# Designing a minibinder for a MarR family regulator

The binder covered a mostly helical surface of a MarR family transcriptional regulator from Hyphomicrobiales, where leucines, alanines and other nonpolar residues lay beside several arginines. The starting design had 63 residues and met this surface with two helices and a C-terminal loop. All structures and changes in binding described here were computed, not measured.

Target sequence: MAQASVDRFGFLLSDVARLYRAAFEREIAKSGLGVTPGEARALVRIAAINGMRQSEIAVALGIEPMTLSRYVDGLEKAGLVERQADPRDGRAKCVSTTEKAEDVLAAILAHADDLVTRLQANLAESDRQALNRALKTMRDNLARL

Starting binder: GKTPQEKVQEFEYAVYMEQVARADKLEKKLKKGTISPEELKELISLEKKISYYQLAKELNPNS

Predicted starting complex, target first:
């Protein structure tokens, strides 16, 4: 049965991550925040540093420059980001969030936090803490490889 | 050589680590009661940026 193959540790890890991301996208799509899931991912990445070159943001997201350009266009029309010429290279555009983006970003974070709470429903608090420690340990083990 | 994505990721991580280190210093001041109002605003802003970086990594399977 195909279900038996999904019980492998590595597949469960990947599948939970995939399902989490899919659930997040559905939450954003129905949120009424006025951004698409792709725009939300771009907005959060831009907010993390602010002032990155648009080309670097596309590289960081692993998407085509034209796809990012469409997301930034939508975010700019919504008043959530602005483009500025890079003072060191006038051909390059840097992207920063606006003050209007603060409430949208807070709402995106709240949706993600709520989703984690629901994802961890029916886990005892001790299991949640143990899971966190285990994930950190596994990350450290992989970093030493 | 490093790929362009690896170079961008290293830059982002360096910024993130600086933010975490600064936030840790300010958190210690907060616990001691020596934090200024300006430093408290800075701490709140840093905590938001730290959260945005972490969330960006959660949401992007290609990070």
């Amino acid at each position: 049965m195909a279900q038996a193959s999904v019980d492998r540790f590595g597949f469960l890890l990947s599948d939970v991550a995939r399902l989490y991301r899919a659930a997040f996208e559905r939450e954003i799509a129905k949120s009424g925040l006025g951004v698409t899931p792709g725009e939300a991912r771009a907005l959060v990445r831009i907010a993390a540093i602010n002032g990155m070159r648009q080309s670097e943001i596309a590289v960081a997201l692993g998407i085509e420059p034209m796809t990012l350009s469409r997301y930034v266009d939508g975010l700019e029309k919504a008043g959530l980001v602005e483009r500025q010429a890079d003072p060191r290279d006038g051909r390059a555009k840097c992207v920063s969030t606006t003050e209007k983006a603060e409430d949208v970003l807070a709402a995106i974070l709240a949706h993600a936090d709520d989703l984690v709470t629901r994802l961890q429903a029916n886990l005892a608090e001790s299991d949640r803490q143990a899971l966190n420690r285990a994930l950190k340990t596994m990350r450290d083990n992989l970093a030493r490889l | 050589g490093k790929t362009p994505q690896e170079k961008v990721q290293e830059f982002e991580y360096a910024v993130y680590m600086e933010q975490v280190a600064r936030a840790d210093k300010l958190e210690k001041k907060l616990k001691k009661g020596t934090i200024s109002p300006e430093e408290l605003k800075e701490l709140i802003s840093l905590e938001k940026k730290i959260s945005y970086y972490q969330l960006a990594k959660e949401l992007n399977p290609n990070s």

All changes were made in the binder, and target residues are labelled as such.

## 1. Val8His/Phe11Val

In the first helix, Val8 rested against target Glu56, Val59 and Ala60, and Phe11 against target Ile49. The variant was predicted to bind worse than the start and was dropped. His8 hydrogen-bonded to target Arg45, but positions 11 and 15 both lost target Ile49, which may have outweighed the new bond.

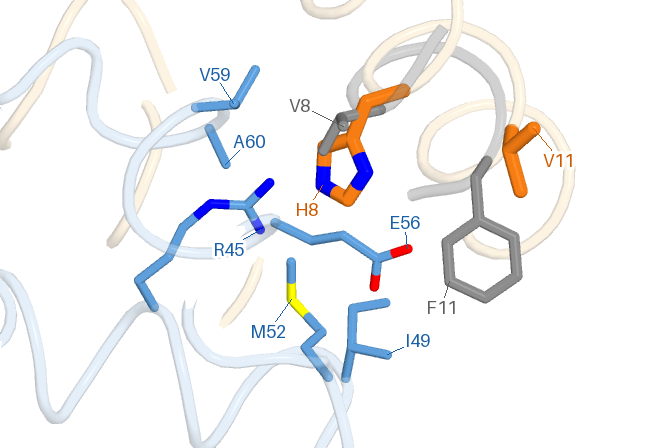
Val8His/Phe11Val near target Arg45, Ile49 and Ala60, with old side chains gray, new ones orange and target residues blue. Here and below, any dashes link polar atoms that lie close in one sampled model; the text goes by what most predictions agree on, which may be fewer bonds.

## 2. Lys57Glu/Asn60Leu

Lys57, in the second helix, sat near the like charge of target Arg45, while Asn60, in the loop, hydrogen-bonded to the backbone of target Ala60 and Leu61. The pair was predicted to be neutral and was not kept. Glu57 formed a salt bridge with target Arg45, a gain possibly offset by losing the asparagine's hydrogen bonds.

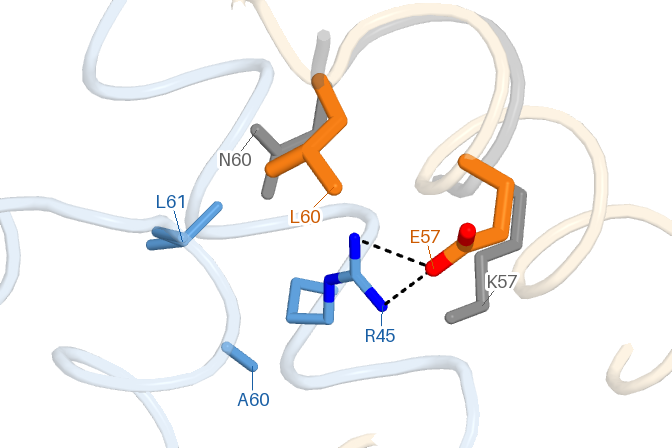
Lys57Glu/Asn60Leu with target Arg45, Ala60 and Leu61.

## 3. Tyr53His/Ala56Met

On the second helix, Tyr53 grazed target Ala48 and Ala56 lay against target Arg45. This variant ranked lower. Met56 found no new partner, and Leu55 lost contact with target Ala112, perhaps because the added bulk shifted the helix.

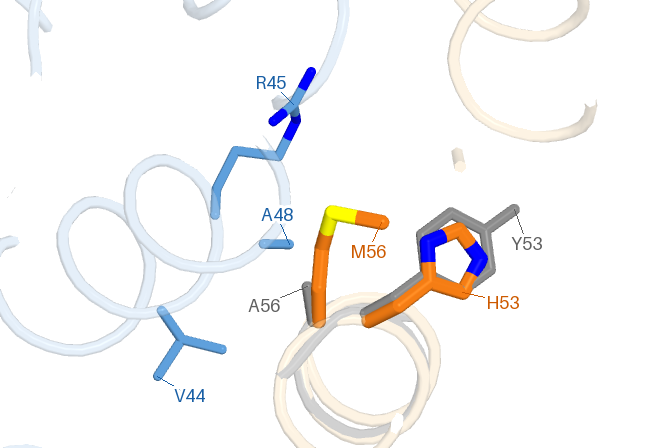
Tyr53His/Ala56Met beside target Val44, Arg45 and Ala48.

## 4. Gln5Ile/Phe11Asp

Gln5 touched target Val59, and Phe11 covered target Ile49. The result was expected to be a weaker binder. Ile5 kept its partner, but Asp11 made no stable contact and Val15 again lost target Ile49. The resemblance to variant 1 suggested that the phenylalanine ring helped seat the first helix.

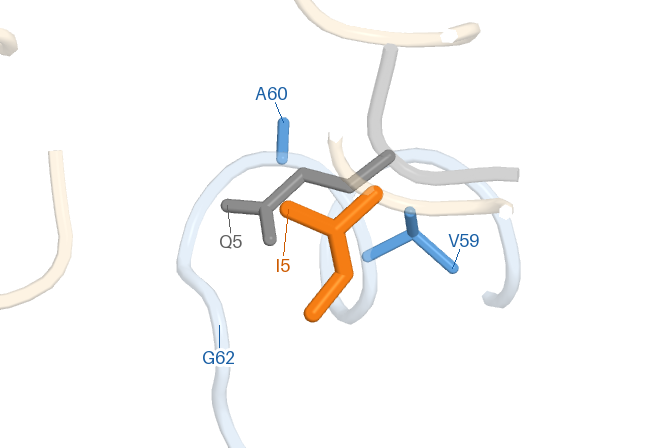
Gln5Ile with target Val59, Ala60 and Gly62.

## 5. Gln19Tyr

Gln19, further along the first helix, only just reached target Ala48. The change was predicted to be beneficial, and this became the best design so far. Tyr19 hydrogen-bonded to the backbone of target Ala48, probably because its long, rigid side chain held a hydroxyl where glutamine could not reliably reach.

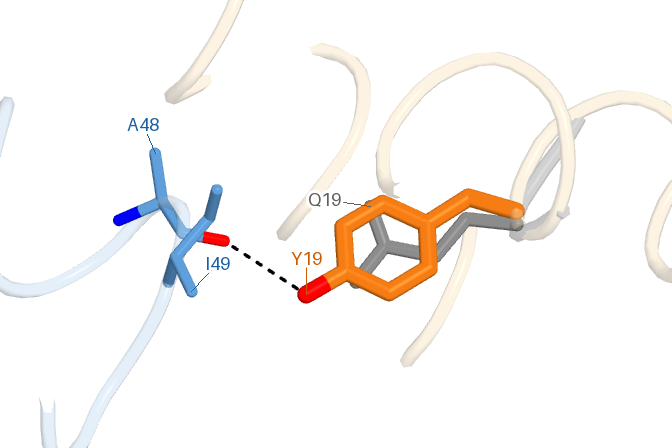
Gln19Tyr beside target Ala48 and Ile49.

## 6. Ala56Glu/Lys57Arg

Ala56 now nestled against target Val44 and Arg45, and Lys57 brushed target Arg21. The variant was predicted to bind far worse. Glu56 formed salt bridges with target Arg41 and Arg45 but lost target Val44, while Arg57 stayed peripheral. Fitting a larger, charged group into a snug site may have cost more than the bridges returned.

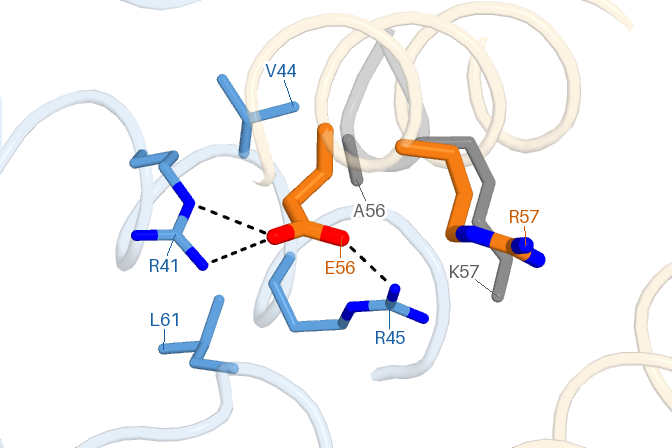
Ala56Glu/Lys57Arg among target Arg41, Val44, Arg45 and Leu61.

## 7. Asn60Tyr/Pro61Asp

Asn60 hydrogen-bonded to the backbone of target Ala60 and touched target Leu61, while Pro61 leaned on target Arg21. Replacing both was predicted to be deleterious. Tyr60 kept the packing without the hydrogen bond, and Asp61 hardly reached the arginine. Removing proline may also have loosened the loop.

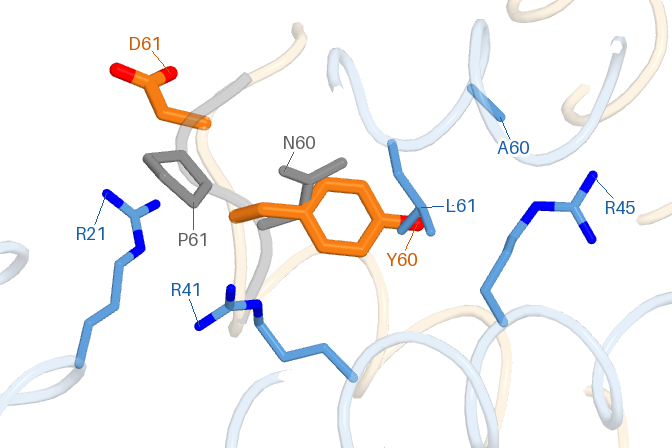
Asn60Tyr/Pro61Asp near target Arg21, Ala60 and Leu61.

## 8. Gln9His

Gln9, in the first helix, had no consistent target partner. The variant ranked about level and was set aside. Histidine found no partner either, which probably explained the lack of effect.

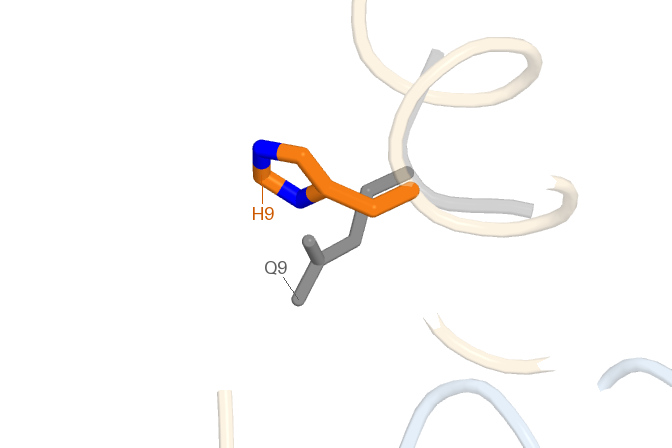
Gln9His, with no target residue near enough to show.

## 9. Ala56Leu/Asn62Val

Ala56 contacted target Val44 and Arg45, while Asn62 hydrogen-bonded to the backbone of target Leu61 and touched target Gly62. A weaker binder was expected from this pair. Leu56 lost the valine contact and Val62 disengaged, although Gln5 and Gln9 gained hydrogen bonds. Crowding at 56, the lost loop contacts or both could have been responsible.

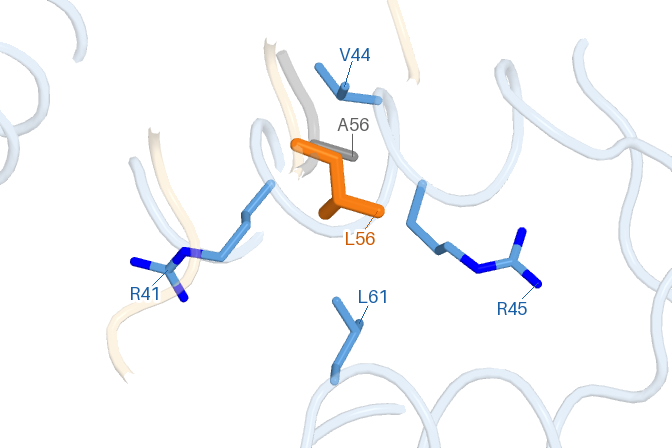
Ala56Leu with target Arg41, Val44, Arg45 and Leu61.

## 10. Leu59Gln/Pro61Gln

Leu59, ending the second helix, packed against target Phe24 and Arg41, and Pro61 against target Arg21. The variant ranked far lower. It could not be placed reliably on the target, so its contacts were unknown, but two polar replacements plausibly removed a hydrophobic anchor.

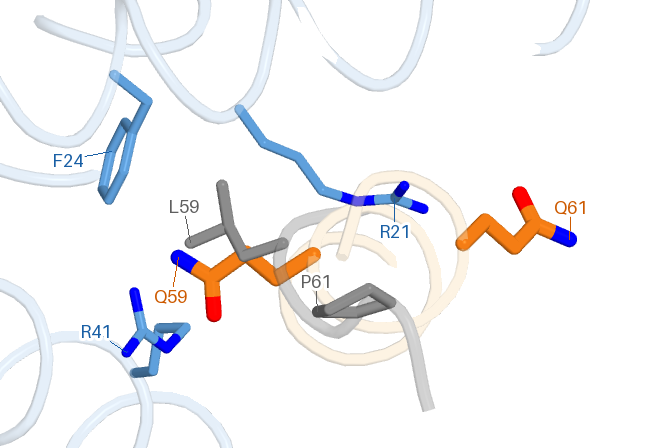
Leu59Gln/Pro61Gln overlaid on the earlier design's pose, with target Arg21, Phe24 and Arg41.

## 11. Tyr19Ala/Asn60Leu

Tyr19 and Asn60 hydrogen-bonded to the target backbone at Ala48 and Ala60, respectively. Together the changes were predicted to be deleterious. Ala19 fell out of contact, while Leu60 touched target Leu61 and bonded through its backbone to target Arg21. Since Asn60Leu had been part of a neutral pair, losing the tyrosine seemed the likelier cause.

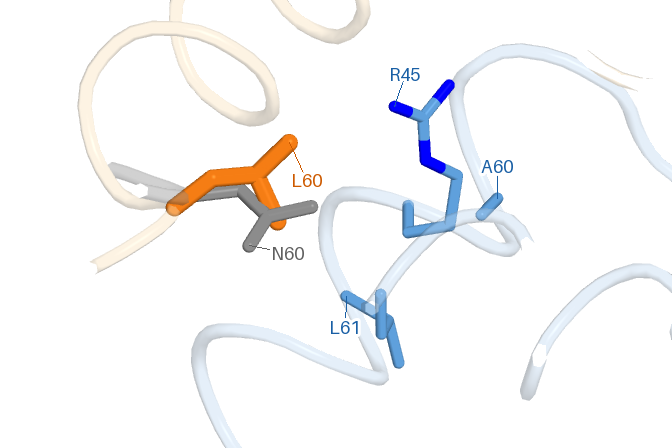
Asn60Leu near target Arg45, Ala60 and Leu61.

## 12. Ser51Ala/Tyr52Asp

In the second helix, Ser51 touched target Leu109, and Tyr52 spanned target Ala47, Ala48, Leu105 and Leu109. Predicted binding was far worse, and no dependable bound arrangement emerged. Putting a short, charged side chain on that nonpolar patch was a likely cause, although the serine change could have contributed.

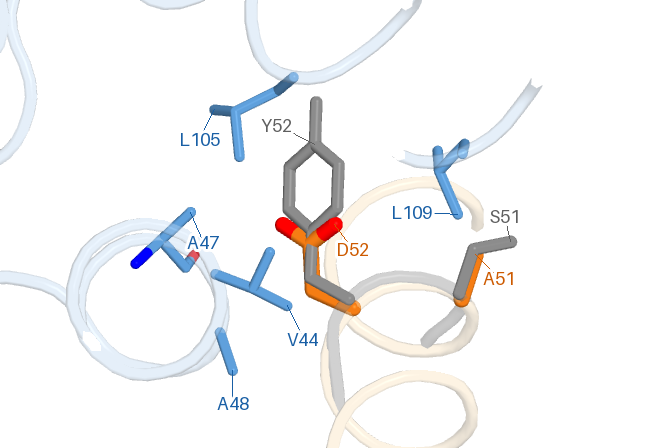
Ser51Ala/Tyr52Asp overlaid on the earlier design's pose, with target Ala47, Ala48, Leu105 and Leu109.

## 13. Val8Ile/Glu47Leu

Val8 sat against target Glu56, Val59 and Ala60, whereas Glu47, in the second helix, made no lasting contact. The variant ranked higher, and both changes were carried forward. Ile8 kept the same partners and Leu47 stayed off the target, so the contacts did not explain the gain.

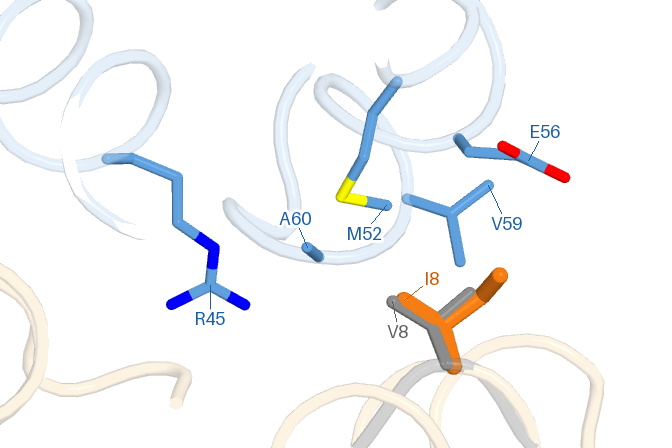
Val8Ile beside target Glu56, Val59 and Ala60.

## 14. Ser51Gly

Ser51 had target Leu109 as its partner. This single change was predicted to be strongly deleterious, leaving the binder's placement uncertain. Glycine has no side chain to pack and tends to destabilize helices, either of which might have mattered next to Tyr52.

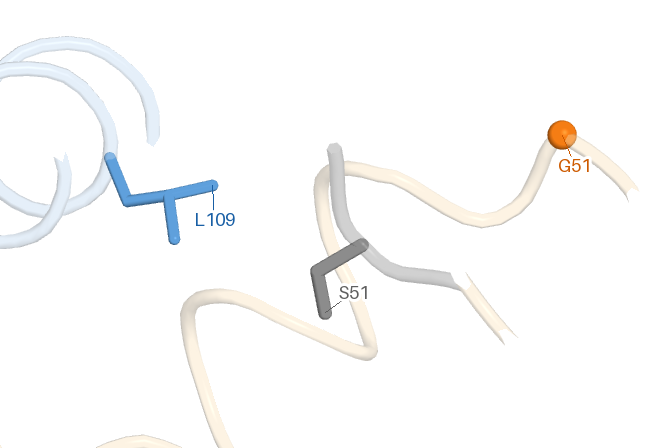
Ser51Gly overlaid on the earlier design's pose, with target Leu109.

## 15. Ile8Ala

Ile8 lay across target Glu56, Val59 and Ala60. Shortening it was predicted to be neutral, and isoleucine was retained. Ala8 touched only target Ala60, but Gln5 and Gln9 gained hydrogen bonds to that residue's backbone, possibly compensating. Bulk at position 8 therefore seemed dispensable.

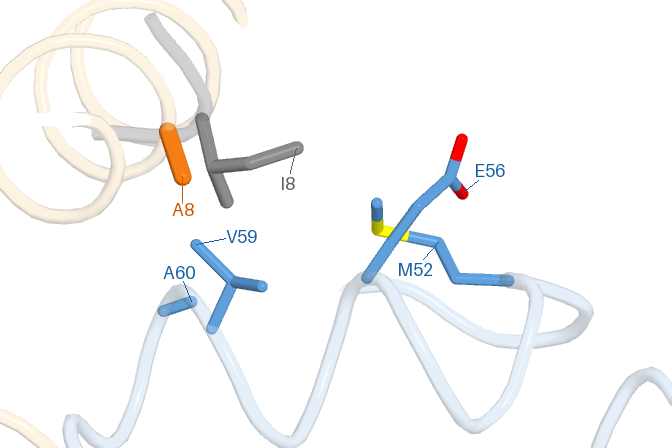
Ile8Ala with target Met52, Glu56, Val59 and Ala60.

## 16. Leu59Ile/Ser63Asp

Leu59 contacted target Phe24 and Arg41, and the terminal Ser63 skimmed target Ala60. Expected to be a stronger binder, this variant became the best design so far. Ile59 kept both partners and added target Val44, while Asp63 formed a salt bridge with target Arg45. The fuller packing, the charge pairing or both could have helped.

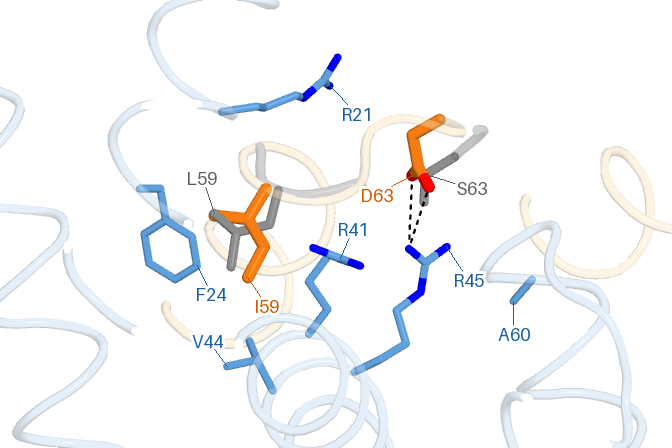
Leu59Ile/Ser63Asp among target Phe24, Arg41, Val44 and Arg45.

## 17. Glu12Ala/Glu58Arg

Glu12 formed a salt bridge with target Arg45 and touched target Ile49 and Met52, while Glu58 hydrogen-bonded to target Tyr20 and Arg21. The variant was predicted to bind worse. Arg58 kept those bonds and gained contacts including a salt bridge with target Asp113, but Ala12 scarcely reached the target. That loss, with reduced packing by Tyr52, Leu55 and Ala56, apparently outweighed the gains.

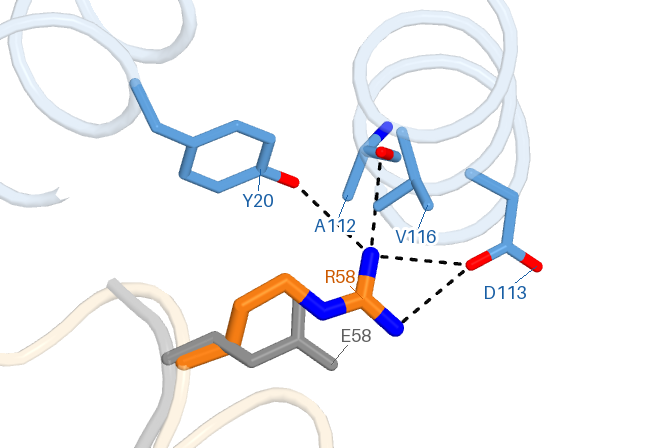
Glu58Arg near target Tyr20, Ala112, Asp113 and Val116.

## 18. Glu12Leu/Tyr19Leu

Glu12 paired with target Arg45, and Tyr19 bonded to the backbone of target Ala48. With leucine at both positions, the design ranked lower. Leu12 preserved the packing against target Ile49 and Met52 without the salt bridge, and Leu19 made no stable contact. Nonpolar bulk seemed a poor substitute for these polar links.

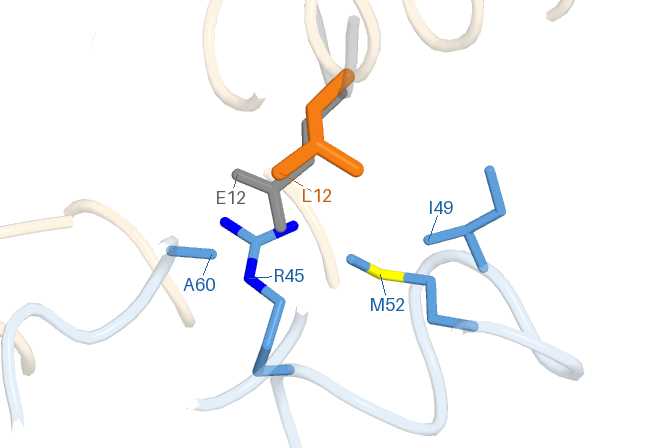
Glu12Leu with target Arg45, Ile49 and Met52.

## The final design and what the target favored

Variant 16 was the best overall. It carried Val8Ile/Gln19Tyr/Glu47Leu/Leu59Ile/Ser63Asp and was predicted to bind far better than the start, with a confidently modelled interface.

Final binder: GKTPQEKIQEFEYAVYMEYVARADKLEKKLKKGTISPEELKELISLLKKISYYQLAKEINPND

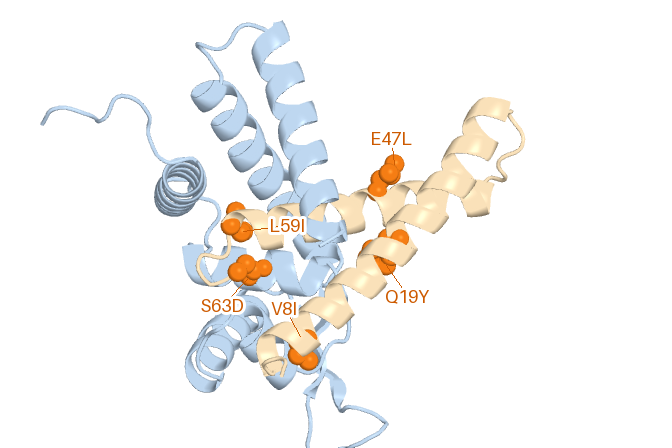
The final complex, with the target pale blue, the binder pale orange and side chains that differ from the start as orange spheres.

The predictions favored a second helix fitted closely to the target's nonpolar surface. It placed aromatic Tyr52 over target Ala47, Ala48, Leu105 and Leu109, with Ser51 and Leu55 alongside, a small alanine at 56, and a branched hydrophobic residue at 59 against target Phe24.

On the first helix, they favored phenylalanine at 11, although its direct contact was absent from the final model, and tyrosine at 19 to reach the target backbone. Acidic residues at 12 and 63 paired with target Arg45, and asparagines at 60 and 62 hydrogen-bonded to the target backbone around Leu61. Position 8 tolerated alanine, and position 9 histidine.

The predictions argued against glycine at 51. Based on paired changes only, they also disfavored larger residues at 56, aspartate at 52, glutamine at 59 and removing the acid at 12. A new salt bridge was no guarantee of better predicted binding when existing packing or hydrogen bonds were lost along with it.